# Side-chain changes at a nanobody interface with an alcohol dehydrogenase-like domain

## The starting interface

The starting design is a 121-residue nanobody (VHH) modelled against an alcohol dehydrogenase-like N-terminal domain-containing protein from Actinomycetes, of which the sequence below may be a single domain.

Target sequence: MRSVRYHRYGGPEVLRIEQVPEPEPGPGDLLVRAGAVGVTLPAVRKVRNEGEVTALPCTLGGEVAGRVIAVGAEVTDFAVGDRVVGLAFADAYADAVIVPTFTAGHVPDHVDFTHAVALVRSGQVAP

Starting nanobody: QVQLVESGGGLVQAGGSLRLSCAASGFTGEIILEHWYRQAPGKEREWVAAIVVGDGSTHYADSVKGRFTISRDNAKNTVYLQMNSLKPEDTAVYYCNVFTQPPGGGYRHYWGQGTQVTVSS

Predicted starting complex, target first:
């Protein structure tokens, strides 16, 4: 899958699109085909090394909306094909994204993924 | 050689408190999330709490919200679960789980062996 990564700290110019293995969801995870991903100030600050020190190369988390393509073994509230929005704590800027179910909600059919991401960022999930 | 070692389980009376620890070692990549799960006899394993390593934010199952507190000591690479106002329903084996990226790519969950918590009435 394609994934945005950085191998050194800096501005946006350090970000690279790389080919990496598709992740497997853990027991309480969704694997989501990303339709929209939020860009946040915490993500910009992490790339500039303005947070807790992390090992390189790194990825970015964020708000993600899309369709579920796999579910972990303990997932009961979501199914493959569901429209969802939630938080990824790593590798959110990728074709397939791990979203823990404790962060996830359903996206109604009348709400597009870009709108769903914007409403999660404001502290609300749109009906 | 990733290792997760839970400790601090035991027998406690209802209304009492316990503090669980999970010491993590052998990780060479970014630790992203740390979780507590629990499994009572004859039940499905359930999620209890999570802490986001990067920003320190915490998340809880409704059944423990207000009673349990997850925290992390970054210097010791150790996560804690402070369990207050314990109920017989909290009786379970408690498991530590770490979500991380090992060298060579991919994301993985690692599990500890568990620590028994028993709450007597």
């Amino acid at each position: 899958m394609r994934s945005v990564r950085y191998h050194r700290y800096g501005g946006p110019e350090v970000l690279r699109i790389e080919q990496v293995p598709e992740p497997e969801p853990g027991p309480g995870d969704l694997l989501v085909r990303a339709g929209a991903v939020g860009v946040t100030l915490p993500a910009v600050r992490k790339v500039r090394n303005e947070g807790e020190v992390t090992a390189l190369p790194c990825t970015l988390g964020g708000e993600v909306a899309g369709r579920v393509i796999a579910v972990g073994a303990e997932v009961t509230d979501f199914a493959v094909g569901d429209r969802v929005v939630g938080l990824a704590f790593a590798d959110a800027y990728a074709d397939a994204v791990i979203v823990p179910t404790f962060t996830a909600g359903h996206v109604p059919d009348h709400v597009d993924f870009t709108h769903a991401v914007a409403l999660v960022r404001s502290g609300q999930v749109a009906p | 050689q990733v290792q997760l070692v839970e400790s601090g389980g035991g027998l406690v009376q209802a209304g009492g408190s316990l503090r669980l620890s999970c010491a993590a070692s052998g990780f060479t990549g970014e630790i992203i999330l740390e979780h507590w799960y629990r499994q009572a006899p004859g039940k499905e394993r359930e999620w209890v709490a999570a802490i986001v390593v990067g920003d320190g934010s915490t998340h809880y199952a409704d059944s423990v919200k207000g009673r349990f507190t997850i925290s992390r000591d970054n210097a010791k690479n150790t996560v804690y679960l402070q369990m207050n106002s314990l109920k017989p329903e909290d009786t379970a084996v408690y498991y530590c789980n770490v979500f991380t990226q090992p060298p060579g790519g991919g994301y993985r969950h690692y599990w500890g062996q568990g620590t028994q918590v028993t709450v007597s009435s």

All structures and effects on binding are computed estimates, not measurements. Residues are numbered sequentially along each chain, without an antibody numbering scheme.

Binder I32, L33 and V52 gather around target F89, while binder H35, W47, A50 and H59 surround target F102. In CDR3, F99 meets target I98, Y107 lies against target A90 and D91, and H109 hydrogen-bonds to target D29. Salt bridges join binder E30 to target K46 and binder R45 to target E74.

Every change is in the binder, and each variant is compared with the parent sequence, meaning the best design up to that point.

## CDR1, CDR3 and the target's N-terminal region

L33Y+G105W is predicted to be beneficial and becomes the parent sequence. In CDR1, L33 contacts only target F89, whereas tyrosine also reaches P100 and F102 and hydrogen-bonds to D29. In CDR3, G105 has no steady partner, but tryptophan spreads across target M1, R5, V20, P21, P23 and D91 and hydrogen-bonds to the P21 backbone. Both rings combine a broad surface with a polar group, which plausibly outweighs the loss of the binder R45 salt bridge.

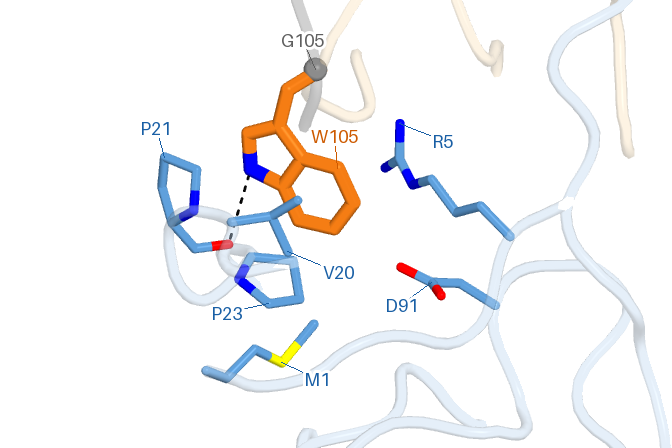
G105W beside target M1, R5, V20, P21, P23 and D91, with the old side chain gray, the new one orange and target residues blue. Here and below, any dashes link polar atoms that lie close in one sampled model; a bond that most other predictions lack is treated as absent in the text.

The calculation strongly disfavors Y33M+F99M+W105G. No reliable complex emerges, so the new contacts are unknown. The variant removes the rings facing target F89, I98 and the patch around P21, and flexible methionines and a glycine probably cannot cover the same surface.

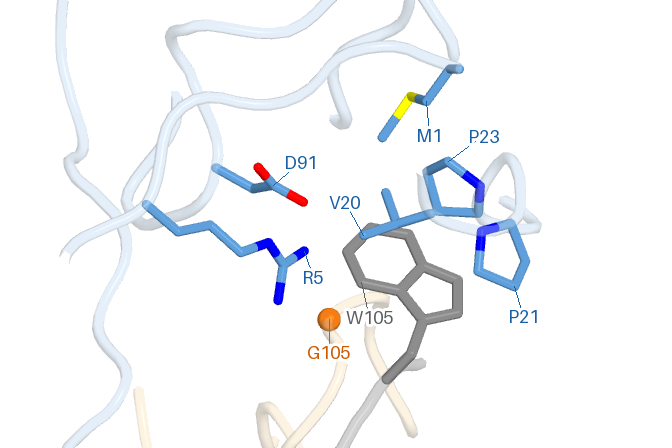
W105G with target M1, R5, V20, P21, P23 and D91.

## Around target F89, F102 and D91

I32D+V52M is expected to reduce affinity sharply. In the parent sequence, both I32 (CDR1) and V52 (CDR2) rest on target F89, and V52 also meets F102. The variant cannot be placed with confidence, but a charge beside a phenyl ring and a longer side chain at 52 could each disturb this nonpolar cluster.

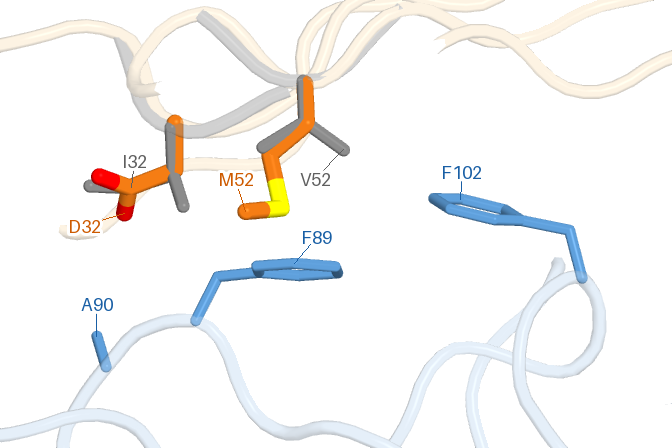
I32D+V52M laid onto the parent pose, near target F89, A90 and F102.

E30Y+H59Y+Q101R is superior by the score and is carried forward. In CDR2, Y59 keeps the histidine's contact with target F102 and extends to T103. In CDR3, Q101 only grazes target T59 and A90, whereas arginine forms a salt bridge with D91, although it also approaches the like-charged R5. In CDR1, Y30 gives up the glutamate's contact with target T54 and merely brushes A90. The contacts suggest 59 and 101 as the sources of the gain, though neither is tested alone.

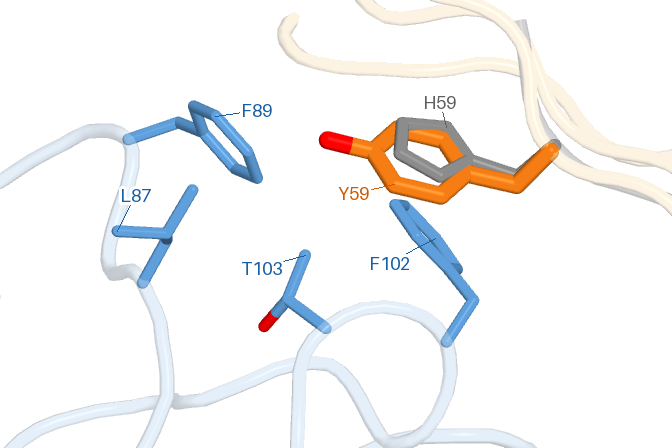
H59Y with target L87, F89, F102 and T103.

G54L+N97S+R101L is predicted to be very damaging. L101 loses the salt bridge to target D91 and finds no steady replacement. Also in CDR3, S97 drops a faint contact with target P27, and the G104 backbone loses its hydrogen bond to target R5. L54 in CDR2 skims target E52 just as glycine does, so the CDR3 losses are the likelier cause.

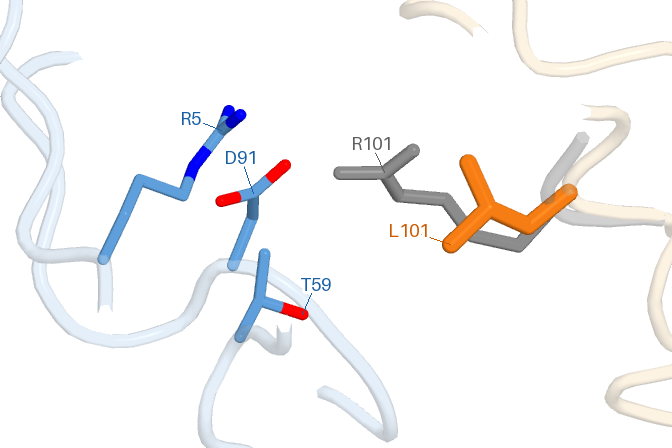
R101L with target R5, T59 and D91.

By the score, I32N+F99M is far inferior. The firm contacts of binder I32 with target F89 and of binder F99 with target I98 give way to glancing ones, N32 near F89 and A90 and M99 near D29. The nanobody also shifts, suggesting that one or both original side chains help to seat it.

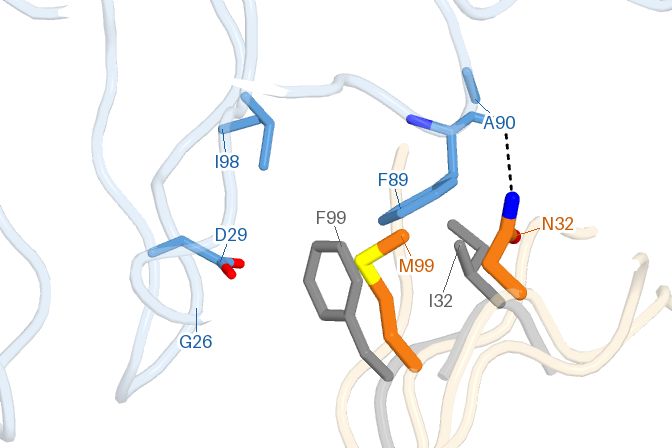
I32N+F99M with target G26, D29, F89, A90 and I98.

Y33L+R101S is predicted to be strongly deleterious. Leucine retains target F89 but gives up P100, F102 and the hydrogen bond to D29, while the short, neutral serine has no steady partner. The salt bridge from binder R45 to target E74 returns, but apparently cannot compensate.

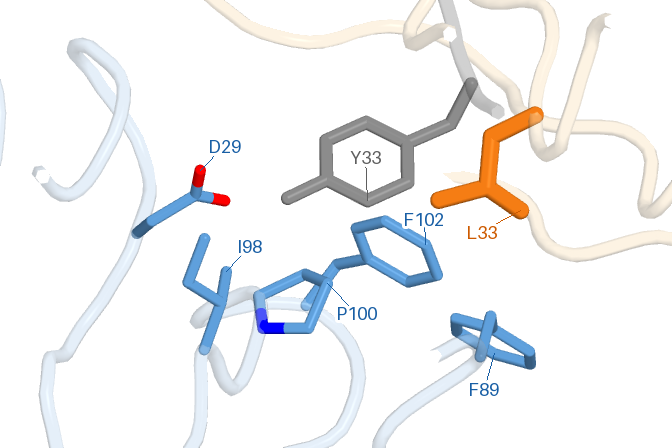
Y33L with target D29, F89, I98, P100 and F102.

## Around target P100, R5 and E52

The calculation favors H35W+G104W, and this variant becomes the parent sequence. In CDR1, H35 touches only target F102, while the larger indole also covers G28 and P100, whose small or compact shapes suit a flat ring. In CDR3, W104 makes the same backbone hydrogen bond to target R5 as glycine. The added surface at 35 is the more evident explanation, although the two effects are not separated.

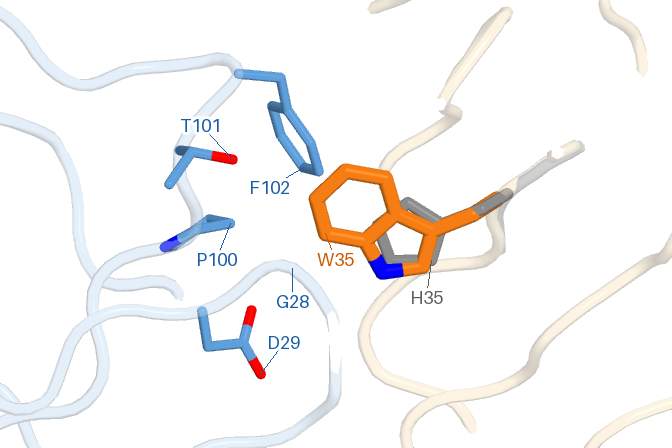
H35W with target G28, D29, P100, T101 and F102.

A large reduction in affinity is expected for Y33N+Y59W+Y107N. Its binding geometry is unresolved. Asparagine is probably too small to replace Y33 against target F89, P100 and F102, or Y107, which by now lies against target P23 and I98 and hydrogen-bonds to D91. Tryptophan at 59 may also crowd target F102 and T103.

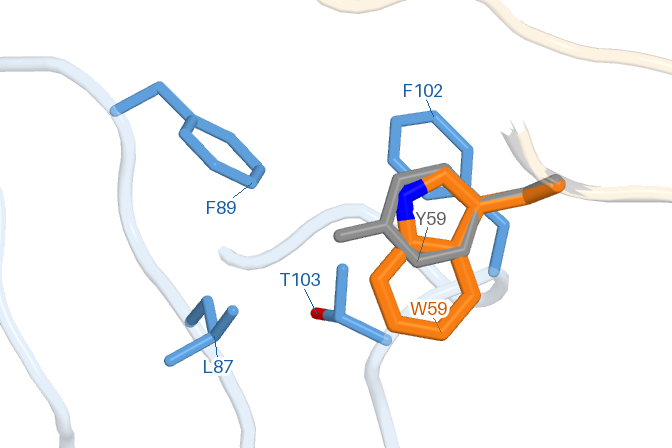
Y59W laid onto the parent pose, near target L87, F89, F102 and T103.

G54L+R101Y is markedly inferior by the score. Yet contacts are gained: L54 now presses against target E52, and Y101 meets target T59 and A90 and hydrogen-bonds to R5. In exchange, the salt bridge to target D91 disappears, along with the links from binder W104 to R5 and from binder W105 to P23. The new contacts seem to be worth less than those they displace.

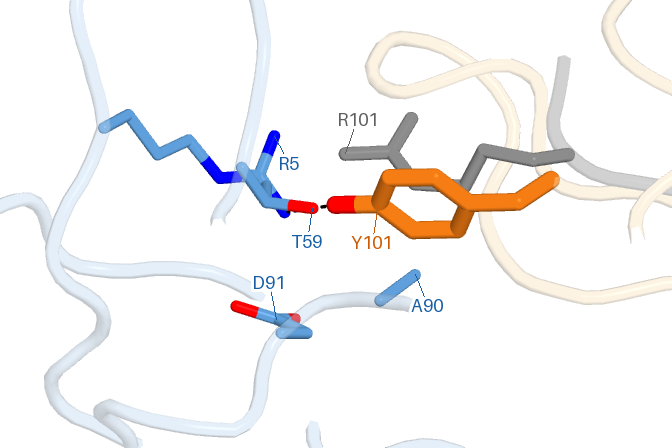
R101Y with target R5, T59, A90 and D91.

W35Y+A50Q+G54Y is heavily disfavored by the calculation, which settles on no dependable arrangement. Binder W35 and A50 (CDR2) both border target F102, so a smaller ring and a longer, polar neighbor may spoil the fit there. The effect of tyrosine at 54, where glycine scarcely reaches target E52, is unknown.

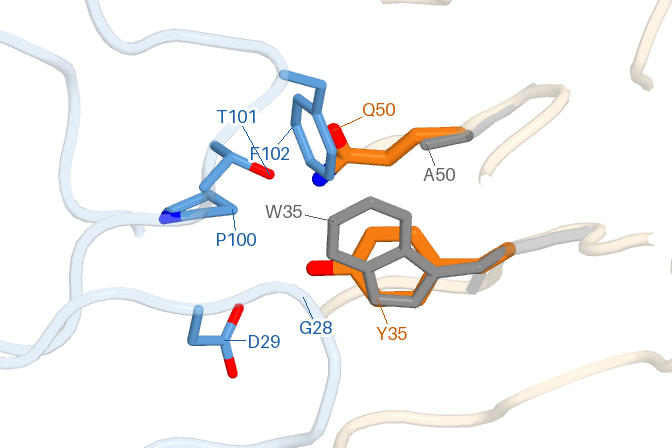
W35Y+A50Q laid onto the parent pose, near target G28, D29, P100, T101 and F102.

## Around target D29, T103 and P23

Y33L+R101N is predicted to be severely damaging. Its placement is uncertain, but leucine cannot supply the hydrogen bond to target D29, and asparagine cannot form the salt bridge to D91. The result agrees with that of Y33L+R101S.

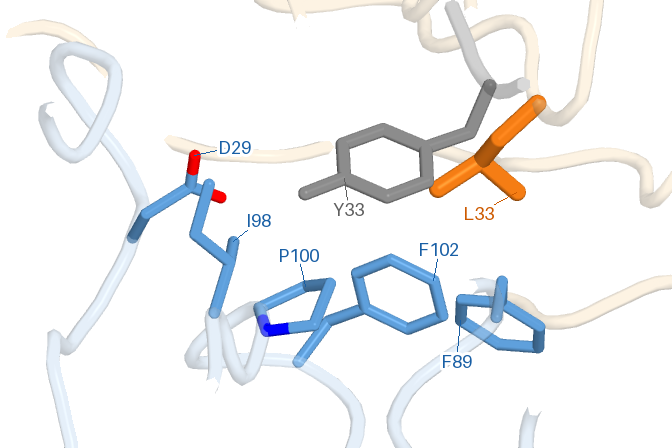
Y33L with target D29, F89, I98, P100 and F102.

V52W+Y59P is expected to reduce affinity greatly, and it yields no trustworthy complex. Tryptophan may be too bulky for the valine's place against target F89 and F102. Proline removes the ring that covers target F102 and T103 and may also distort the binder backbone.

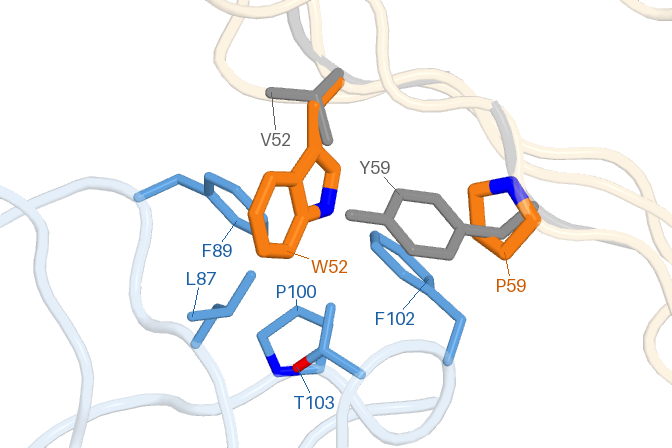
V52W+Y59P laid onto the parent pose, near target L87, F89, P100, F102 and T103.

Y59R+N97D+Y107F is predicted to be highly deleterious. With no well-defined pose, the cause remains open. The variant introduces charges at positions facing the nonpolar target F102 and P27, and it deletes the Y107 hydroxyl, the likely hydrogen-bond donor to target D91.

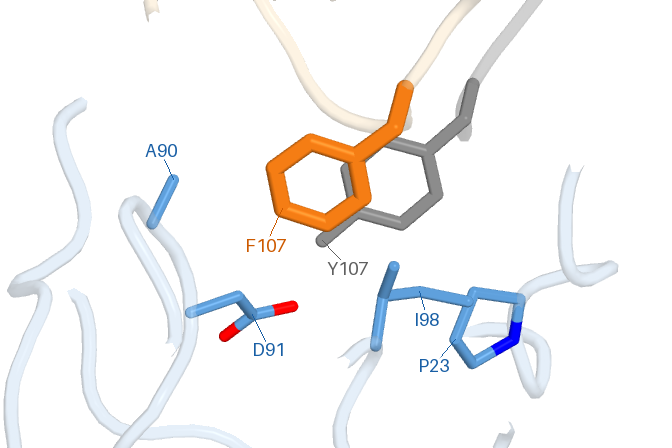
Y107F with target P23, A90, D91 and I98.

The score rates Y33V+R101Q+W105H as far inferior, and the variant cannot be docked reliably. Valine lacks the reach and hydroxyl to engage target D29, glutamine offers no charge to target D91, and histidine has less area than tryptophan for the patch around target P21. Any of these could contribute.

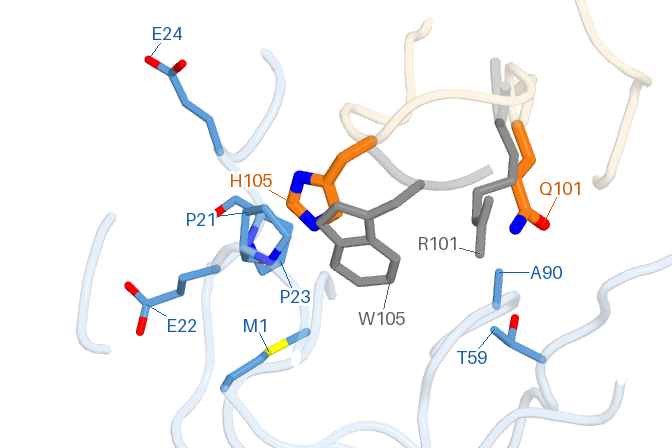
R101Q+W105H with target M1, P21, E22, P23, E24, T59 and A90.

## Around target I98 and A90

Y30F+G54F+F99W is disfavored by the calculation, though less severely than the preceding variant. Marginal contacts become closer ones, F30 with target T54 and A55 and F54 with target E52, and W99 keeps the phenylalanine's contact with target I98. Binder W104 loses its backbone hydrogen bond to target R5, but otherwise the contacts do not explain the decline.

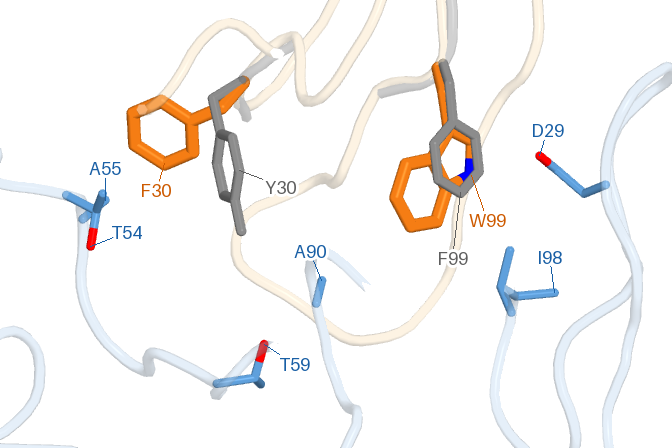
Y30F+F99W with target D29, T54, A55, T59, A90 and I98.

For Y33P+G54S+Y107W, the expected loss of affinity is large. No convincing pose is found. Proline removes the tyrosine that spans target D29 to F102 and constrains CDR1, while W107 may not reproduce the hydrogen bond to target D91. The part played by serine at 54, a position near target E52, is unclear.

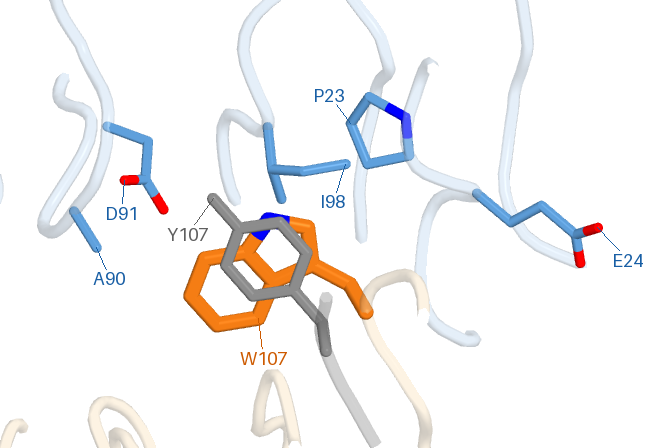
Y107W laid onto the parent pose, near target P23, E24, A90, D91 and I98.

I32P+Y33F is predicted to be very damaging, with an undetermined binding mode. Phenylalanine keeps the ring but lacks the hydroxyl for target D29, and proline replaces a partner of target F89 and may bend CDR1. The loss therefore cannot be assigned to the hydroxyl alone.

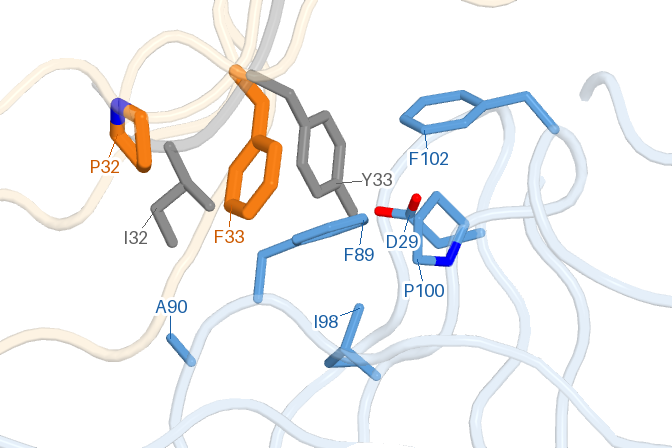
I32P+Y33F laid onto the parent pose, near target D29, F89, A90, I98, P100 and F102.

## The whole interface

The best design carries E30Y+L33Y+H35W+H59Y+Q101R+G104W+G105W. It is far superior to the start by the score, and its interface is predicted with confidence.

Final nanobody: QVQLVESGGGLVQAGGSLRLSCAASGFTGYIIYEWWYRQAPGKEREWVAAIVVGDGSTYYADSVKGRFTISRDNAKNTVYLQMNSLKPEDTAVYYCNVFTRPPWWGYRHYWGQGTQVTVSS

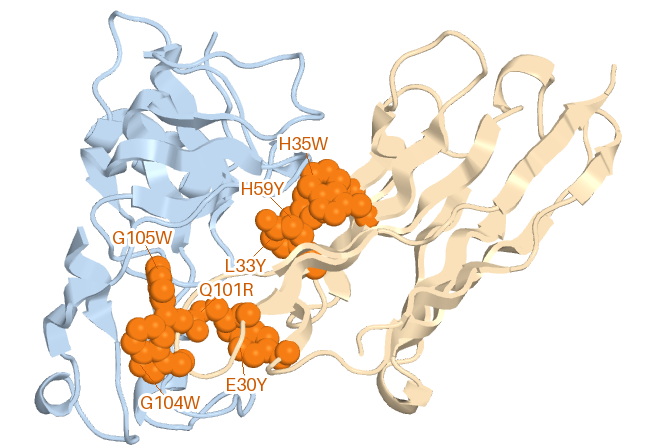
The final complex, with the target pale blue, the binder pale orange and the side chains that differ from the start as orange spheres.

The predictions favor a binder that covers target F89, P100 and F102 with aromatic side chains at 33, 35, 47 and 59, supported by the smaller nonpolar I32, A50 and V52. Tyrosine appears to suit position 33 because it also hydrogen-bonds to target D29. In CDR3, they favor F99 against target I98, a positive charge at 101 and a tyrosine at 107 for target D91, and tryptophan at 105 across target M1, V20, P21 and P23. The evidence for Y30 and W104 is weaker, since the former makes only marginal contact and the latter acts through its backbone.

The predictions argue against shrinking the central aromatics, removing the charge at 101, putting polar residues or proline into the nonpolar cluster, and enlarging positions 50 and 52. Variants with extra contact around target E52, T54 and A55 bring no net benefit. Because every variant combines changes, these preferences are better supported as a pattern than at any single position.